Student: The target is maleylpyruvate isomerase from Micrococcales, and the binder is a 75-residue minibinder.
Target sequence: MPARHDLVTDPVIRADLLLARRGTAFFSRQLGALSAADLLEPSAVPGWSRAHVVAHVGYHARALAQLLEEVRTGRPVAEEEAVAAPAERVAYGATLPPAALRHLHAHAAVHLSVEWRDLPPERWVATGSLDGRDTRVADTPWRRAREVWLGAVDLAAGATVRDVPDAVTRREPVPAR
Starting binder, our first reference: MKKEYTEEEKEIAEKFEELIKEVAEEEGDSGLLERLRKIKSLKEAVSYFFTNYADLADDEEFEEFWDIFWEVEDL

Predicted starting complex, target first:
């Protein structure tokens, strides 16, 4: 029978999962307010269009899902299945049609959340690799939360840093926007 | 959220509609339930709520919504 709830019981991890999933919903609402043409316009990140932001957030979810899969299986994913390096994937993703970018975000976010849900509690103490850097599994919900909440601000669709929960901003400084 | 639902879908839809009513009252959006009922499938309605309203719910409501989300994903 499939899991109906997160298997992890650690309340700190569960709070970070909630924060990440709420941030995903928030990012999705900001994105949903934008037209296809709006995605070609500049974001709040210098040198990036909104399409770049969507690609960044979408591939971040895929990179985390890859980390979780590798921890779960004990093996690296096949090279042809591996997520590309950050600069490369964002540059590529920004060239995708708007419908493909929206699909990337939606599908990758669900896939990531399933990987977290199904991860046995004892595996959360593991360390995996995110873009070539050692990354604690227990930190992945927090890392995702930061990316989606600040990504929503980066979309320049109306959200500001005032909309970002203190739980996101207290652990690391927020750049001036 | 009606039409040709199975009994399992009907039970999920009832929980979802109670949550929608609560969020609608809190946000002052009396038309929310009717807009969601126009959506043909339960999965589409849940996805629409996630994208457009779920971030407005408080933590307890969001956790309740997420349980509904998982139930629909298992269908």
């Amino acid at each position: 029978m499939p899991a109906r709830h997160d298997l992890v019981t650690d309340p700190v991890i569960r709070a970070d999962l909630l924060l990440a999933r709420r941030g995903t919903a928030f990012f999705s609402r900001q994105l949903g307010a934008l037209s296809a043409a709006d995605l070609l316009e500049p974001s709040a990140v210098p040198g990036w269009s909104r399409a770049h932001v969507v690609a960044h957030v979408g591939y971040h979810a895929r990179a985390l899902a890859q980390l979780l899969e590798e921890v779960r299986t004990g093996r690296p994913v096949a090279e042809e299945e591996a997520v590309a390096a950050p600069a490369e994937r964002v540059a590529y993703g920004a060239t995708l049609p708007p419908a493909a970018l929206r699909h990337l975000h939606a599908h990758a976010a669900v896939h990531l959340s399933v990987e977290w849900r199904d991860l046995p509690p004892e595996r959360w103490v593991a360390t995996g690799s995110l873009d070539g850097r050692d990354t604690r599994v227990a930190d992945t919900p927090w890392r995702r939360a930061r990316e989606v909440w600040l990504g929503a601000v980066d979309l320049a669709a109306g959200a500001t840093v005032r909309d970002v929960p203190d739980a996101v901003t207290r652990r690391e400084p927020v750049p001036a926007r | 959220m009606k039409k040709e639902y199975t009994e399992e879908e009907k039970e999920i839809a009832e929980k979802f509609e109670e949550l929608i009513k609560e969020v609608a009252e809190e946000e002052g959006d009396s038309g929310l339930l009717e807009r969601l009922r126009k959506i043909k499938s339960l999965k589409e309605a849940v996805s629409y709520f996630f994208t457009n309203y779920a971030d407005l719910a408080d933590d307890e409501e969001f956790e309740e919504f997420w349980d509904i989300f998982w139930e629909v994903e298992d269908l």
Structures and effects alike come from computer models, and no experiment has tested them.

Student: The first step is Asp74→Met, near the end of the binder's helix 4. In the reference, Asp74 only grazes the target's Pro2, Arg4 and Arg117. What does the mutation do?

Tutor: It is predicted to bind much worse, so Asp74 stays. Met74 has no lasting contact with the target. A likely reason is charge: an acid suits a spot near two arginines, and methionine cannot replace that attraction.

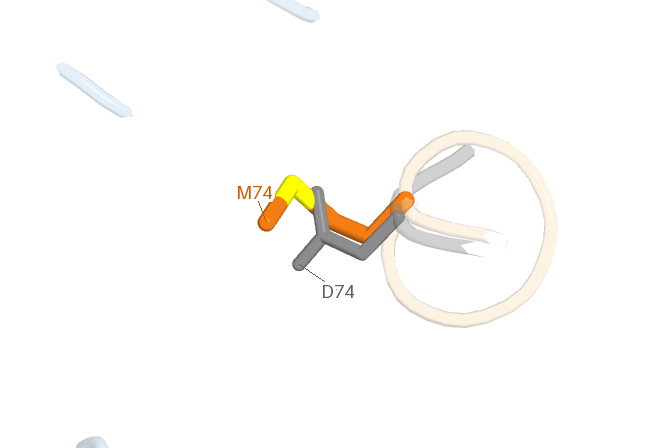
Asp74→Met in close-up, with the old side chain gray and the new one orange; no target residue, which would be blue, is close enough to be drawn. Only one of the repeated predictions is pictured each time, with dashes for its possible hydrogen bonds; the description keeps to bonds found in a majority of the models.

Student: Next is Thr51→Tyr + Trp70→Leu. Thr51, on helix 3, packs against the target's Ser28 and pairs backbone to backbone with its Arg29. Trp70, on helix 4, covers the target's Arg4, Ser113, Val114 and Arg117. What happens?

Tutor: Predicted binding is about the same, and the reference is unchanged. Tyr51 still packs on Ser28, while Leu70 keeps only Arg117. Elsewhere, the binder's Phe50 gains Ser28, and its Trp66 gains packing and a hydrogen bond with Ser113. Those gains may offset the smaller side chain at 70, but the pair cannot show what each mutation does alone.

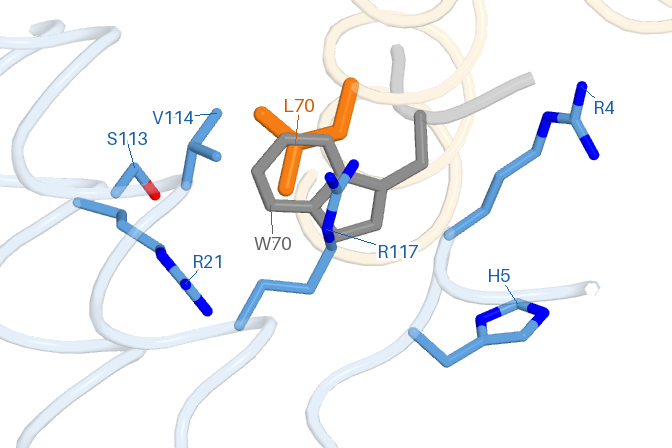
Trp70→Leu in close-up, with the target's Arg4, His5, Arg21, Ser113, Val114 and Arg117.

Student: Now Asp55→Phe, late in helix 3. Asp55 forms a salt bridge with the target's Arg29, packs on Ala25, Phe26 and Arg29, and its backbone hydrogen-bonds to Arg22. Can an aromatic ring take over?

Tutor: Predicted binding is much weaker, and Asp55 is kept. The model no longer settles on a reliable pose, so Phe55's contacts can't be read. The likely problem is that phenylalanine has no charge to pair with Arg29.

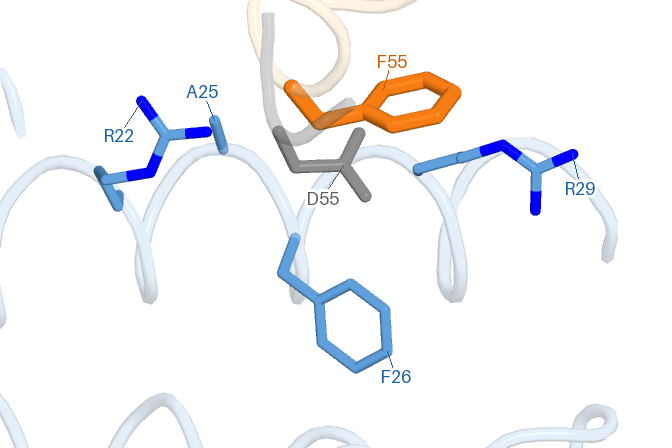
Asp55→Phe in close-up, beside the target's Arg22, Ala25, Phe26 and Arg29.

Student: What about a small polar residue there, in Asp55→Ser + Phe62→Met? Phe62, on helix 4, packs on the target's Leu18, Arg21, Arg22 and Ala25.

Tutor: The double mutant is expected to be a much weaker binder, so neither mutation is carried forward. Again the modelled pose is unreliable. Serine also lacks the negative charge, which fits the previous step, but the effect of Met62 can't be separated out.

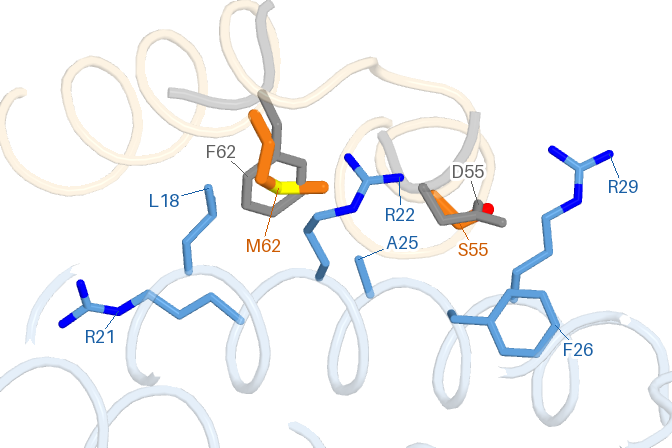
Asp55→Ser and Phe62→Met in close-up, with the target's Leu18, Arg21, Arg22, Ala25, Phe26 and Arg29.

Student: The next step changes two acids on helix 4: Asp59→Ile + Asp74→Ser. Asp59 packs on the target's Leu18 and forms a salt bridge with Arg22; Asp74 is the residue near Arg4 and Arg117.

Tutor: Together they are expected to reduce affinity sharply, and the reference stands. No dependable pose emerges. Both replacements remove a negative charge near target arginines, a plausible cause, though the step doesn't say which loss matters more.

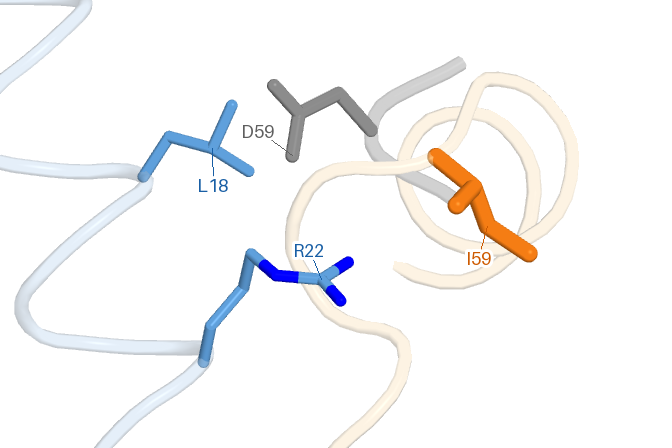
Asp59→Ile, laid onto the earlier design's pose, near the target's Leu18 and Arg22.

Student: Then Ala54→Glu + Asp58→Leu. Ala54, on helix 3, lightly touches the target's Ala25. Asp58, in the loop after that helix, uses its backbone to hydrogen-bond to Arg22.

Tutor: This pair is predicted to bind much worse and is dropped. The pose is too uncertain to show new contacts. One possibility is that the larger, charged Glu54 fits poorly beside Ala25, but Leu58 could equally be at fault.

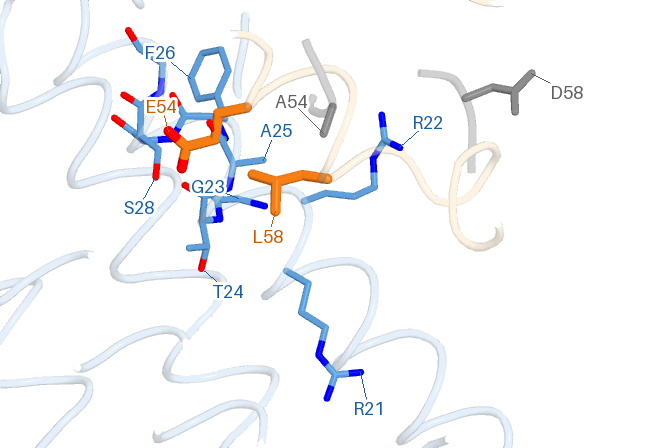
Ala54→Glu and Asp58→Leu, laid onto the earlier design's pose, around the target stretch from Arg21 to Arg29.

Student: Next, Phe50→Ser + Asp55→Met. Phe50, on helix 3, packs on the target's Thr24 and Ala25, and Asp55 has the Arg29 salt bridge.

Tutor: Predicted binding falls a long way, and both original residues stay. The model gives no trustworthy pose. Met55 is another uncharged replacement, in line with the earlier failures at 55; Ser50 also gives up a greasy ring, so the blame may be shared.

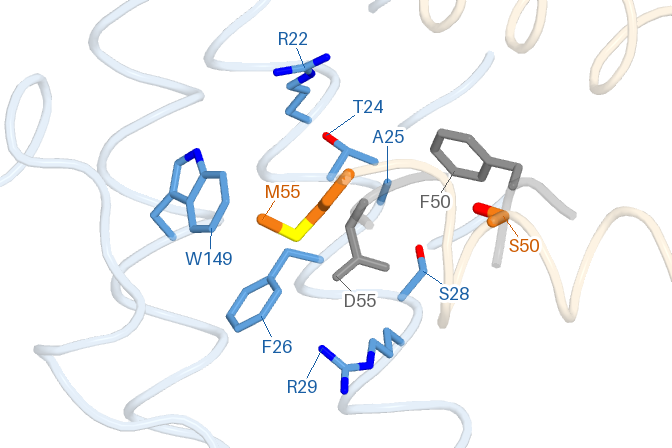
Phe50→Ser and Asp55→Met in close-up, with target residues including Arg22, Thr24, Ala25, Ser28 and Arg29.

Student: And Ala54→Asn + Phe62→Leu? Ala54 sits lightly against the target's Ala25, and Phe62 packs on Leu18, Arg21, Arg22 and Ala25.

Tutor: The variant is expected to be a far weaker binder, so the reference holds. There is no reliable pose to read. Asn54 is bulkier and more polar than alanine, and Leu62 lacks the aromatic ring; either could hurt.

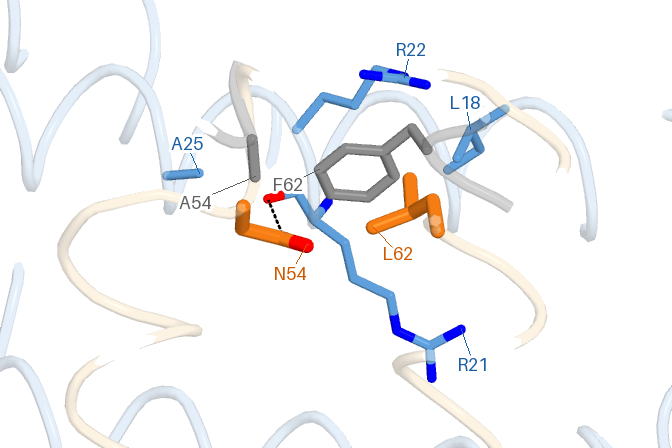
Ala54→Asn and Phe62→Leu in close-up, near the target's Leu18, Arg21, Arg22 and Ala25.

Student: Back to position 51, with Thr51→Phe alone. The threonine packs on the target's Ser28 and pairs with Arg29 through its backbone.

Tutor: This one is predicted to bind better, and Phe51 joins the reference. It packs on Ser28 and also reaches His105, Ala106 and Val110. The larger, greasy ring probably gains by covering more of the target's surface.

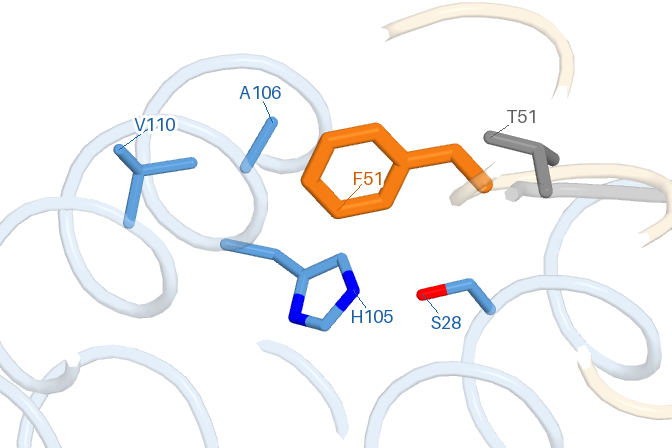
Thr51→Phe in close-up, with the target's Ser28, His105, Ala106 and Val110.

Student: With Phe51 in place, the next step is Asp55→Gln. It keeps a polar side chain but loses the charge that pairs with Arg29. Is polarity enough?

Tutor: Apparently not: the mutation is expected to reduce affinity greatly, and Asp55 remains. Gln55 still packs on Ala25 and Arg29, but the salt bridge and the backbone hydrogen bond to Arg22 are gone, as is the packing of the binder's Leu56 on Arg29. The negative charge itself seems to matter.

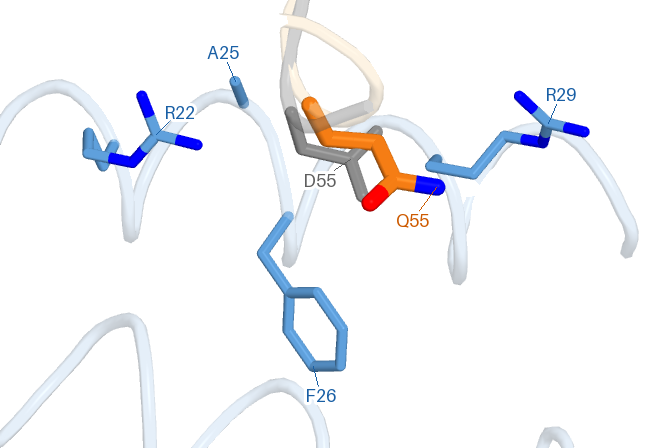
Asp55→Gln in close-up, with the target's Arg22, Ala25, Phe26 and Arg29.

Student: Now Ser47→Leu + Asp58→Thr. Ser47, on helix 3, has no steady contact with the target; Asp58 offers its backbone hydrogen bond to Arg22.

Tutor: The pair is expected to enhance affinity, so the reference now carries Leu47, Phe51 and Thr58. Leu47 lightly touches Val110, a greasy match, and Thr58 keeps the backbone bond to Arg22. These contacts change little, so they don't fully explain the gain or show which mutation provides it.

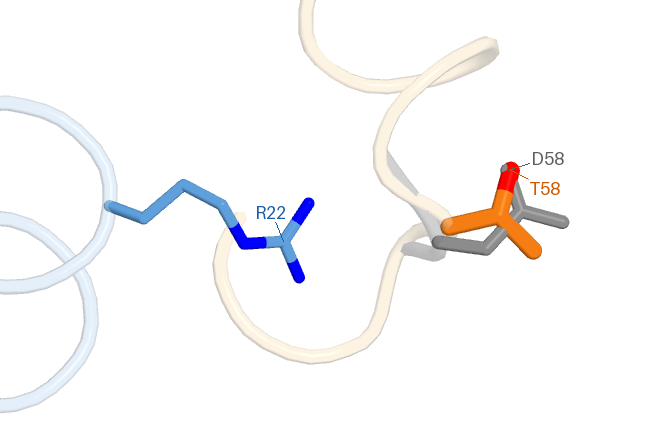
Asp58→Thr in close-up, beside the target's Arg22.

Student: Next is Glu8→Tyr + Phe51→Val. Glu8, on helix 1, has no steady target contact, while Phe51 covers Ser28, His105, Ala106 and Val110.

Tutor: Predicted binding is much weaker, and neither mutation is kept. Val51 just brushes Ser28 and Arg29, and Tyr8 grazes Arg4. The binder's Phe62 gains packing on Ala25, but its Asp74 loses a salt bridge with Arg117. Valine is probably too small to fill Phe51's place, though Tyr8 may contribute to the drop.

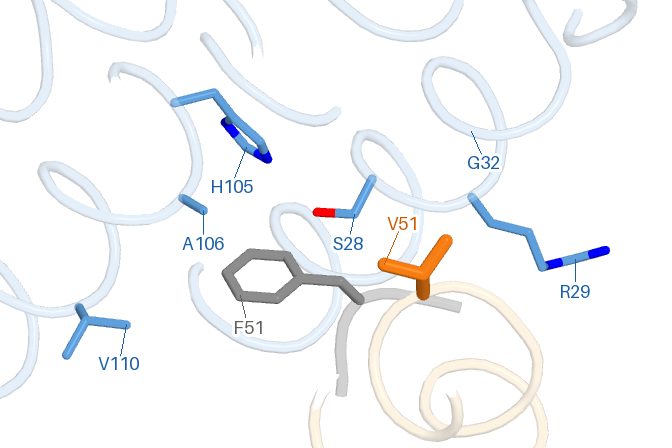
Phe51→Val in close-up, with target residues including Ser28, Arg29, His105, Ala106 and Val110.

Student: What about Ser41→Pro, in a loop with no steady target contact?

Tutor: It is predicted to bind about as well as the reference, which stays as it is. Pro41 doesn't settle against the target either, so a neutral result is unsurprising.

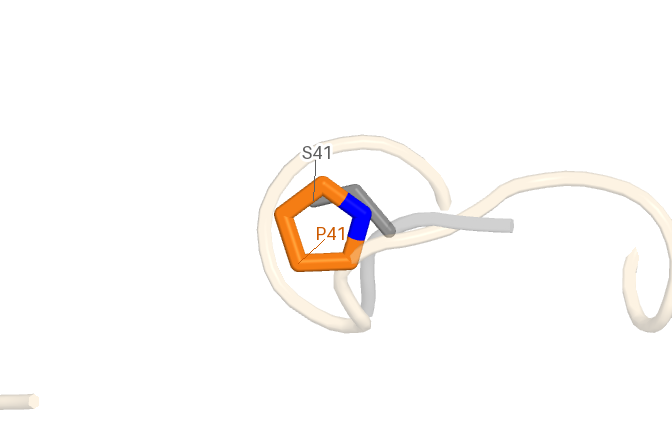
Ser41→Pro in close-up, with no target residue near enough to be drawn.

Student: Then Phe50→Tyr + Trp66→Met. Phe50 packs on the target's Thr24 and Ala25; Trp66, on helix 4, packs on Arg21.

Tutor: Predicted binding hardly changes, and the reference keeps Phe50 and Trp66. Tyr50 holds its packing and adds a side-chain hydrogen bond to the backbone of Arg21, while Met66 only skims Arg21 and Ser113. A gain at 50 may balance a loss at 66, but the two weren't separated.

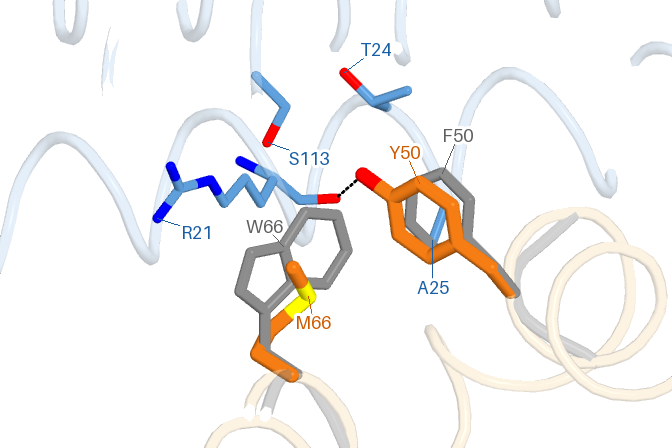
Phe50→Tyr and Trp66→Met in close-up, with the target's Arg21, Thr24, Ala25 and Ser113.

Student: And Glu8→Arg, reversing the charge at that contact-free spot on helix 1?

Tutor: No real change in affinity is expected, and Glu8 stays. Arg8 touches only Met1, and only lightly, so this position probably sits too far out to matter much.

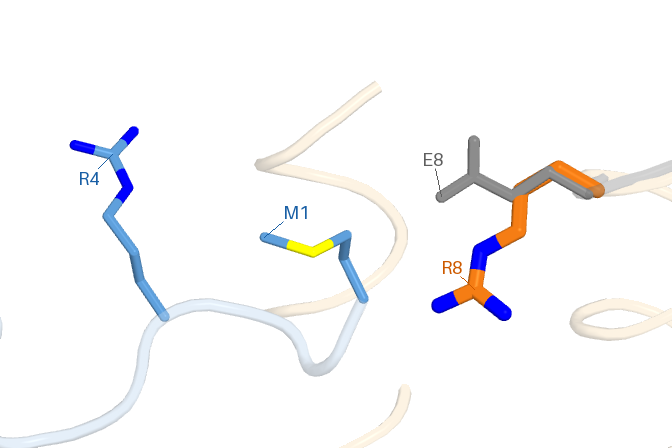
Glu8→Arg in close-up, near the target's Met1 and Arg4.

Student: Which design is the overall best, then?

Tutor: The reference with Ser47→Leu, Thr51→Phe and Asp58→Thr. It is predicted to bind much better than the starting binder.
Best design: MKKEYTEEEKEIAEKFEELIKEVAEEEGDSGLLERLRKIKSLKEAVLYFFFNYADLATDEEFEEFWDIFWEVEDL

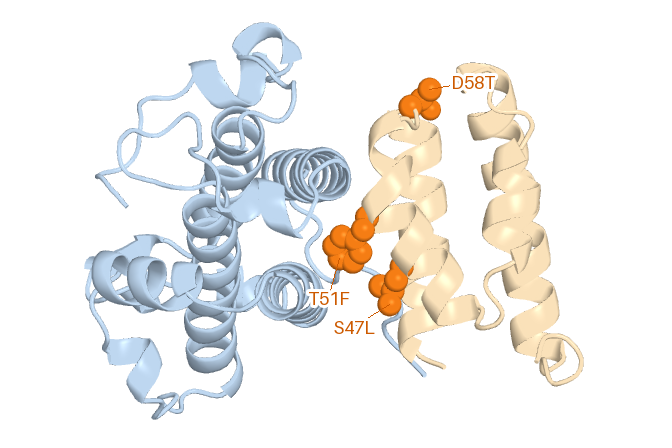
The whole final complex, with the target pale blue, the binder pale orange, and the side chains that differ from the start as orange spheres.

Student: So what does this target want from a binder?

Tutor: The predictions favor acids facing its arginines. Asp55, paired with Arg29, is the clearest case: all four replacements fail, two of them as single mutations. Asp74, near Arg4 and Arg117, also fails when changed alone. Asp59, opposite Arg22, probably belongs with them, but it was tested only in a pair.

They also favor a large aromatic at 51, where Phe reaches Ser28, His105, Ala106 and Val110. Greasy rings at 50 and 62 pack around Ala25 and Leu18; Tyr seems tolerated at 50, while the losses at 62 all came with other mutations. Trp66 and Trp70 add packing, yet each was replaced within a neutral pair, so they look more adaptable. At 58, the backbone bond to Arg22 survives the change to Thr.

What to avoid is uncharged residues at 55 or 74, and probably a small side chain at 51 or bulk at 54. Positions 8 and 41, away from the main contacts, offer little to gain.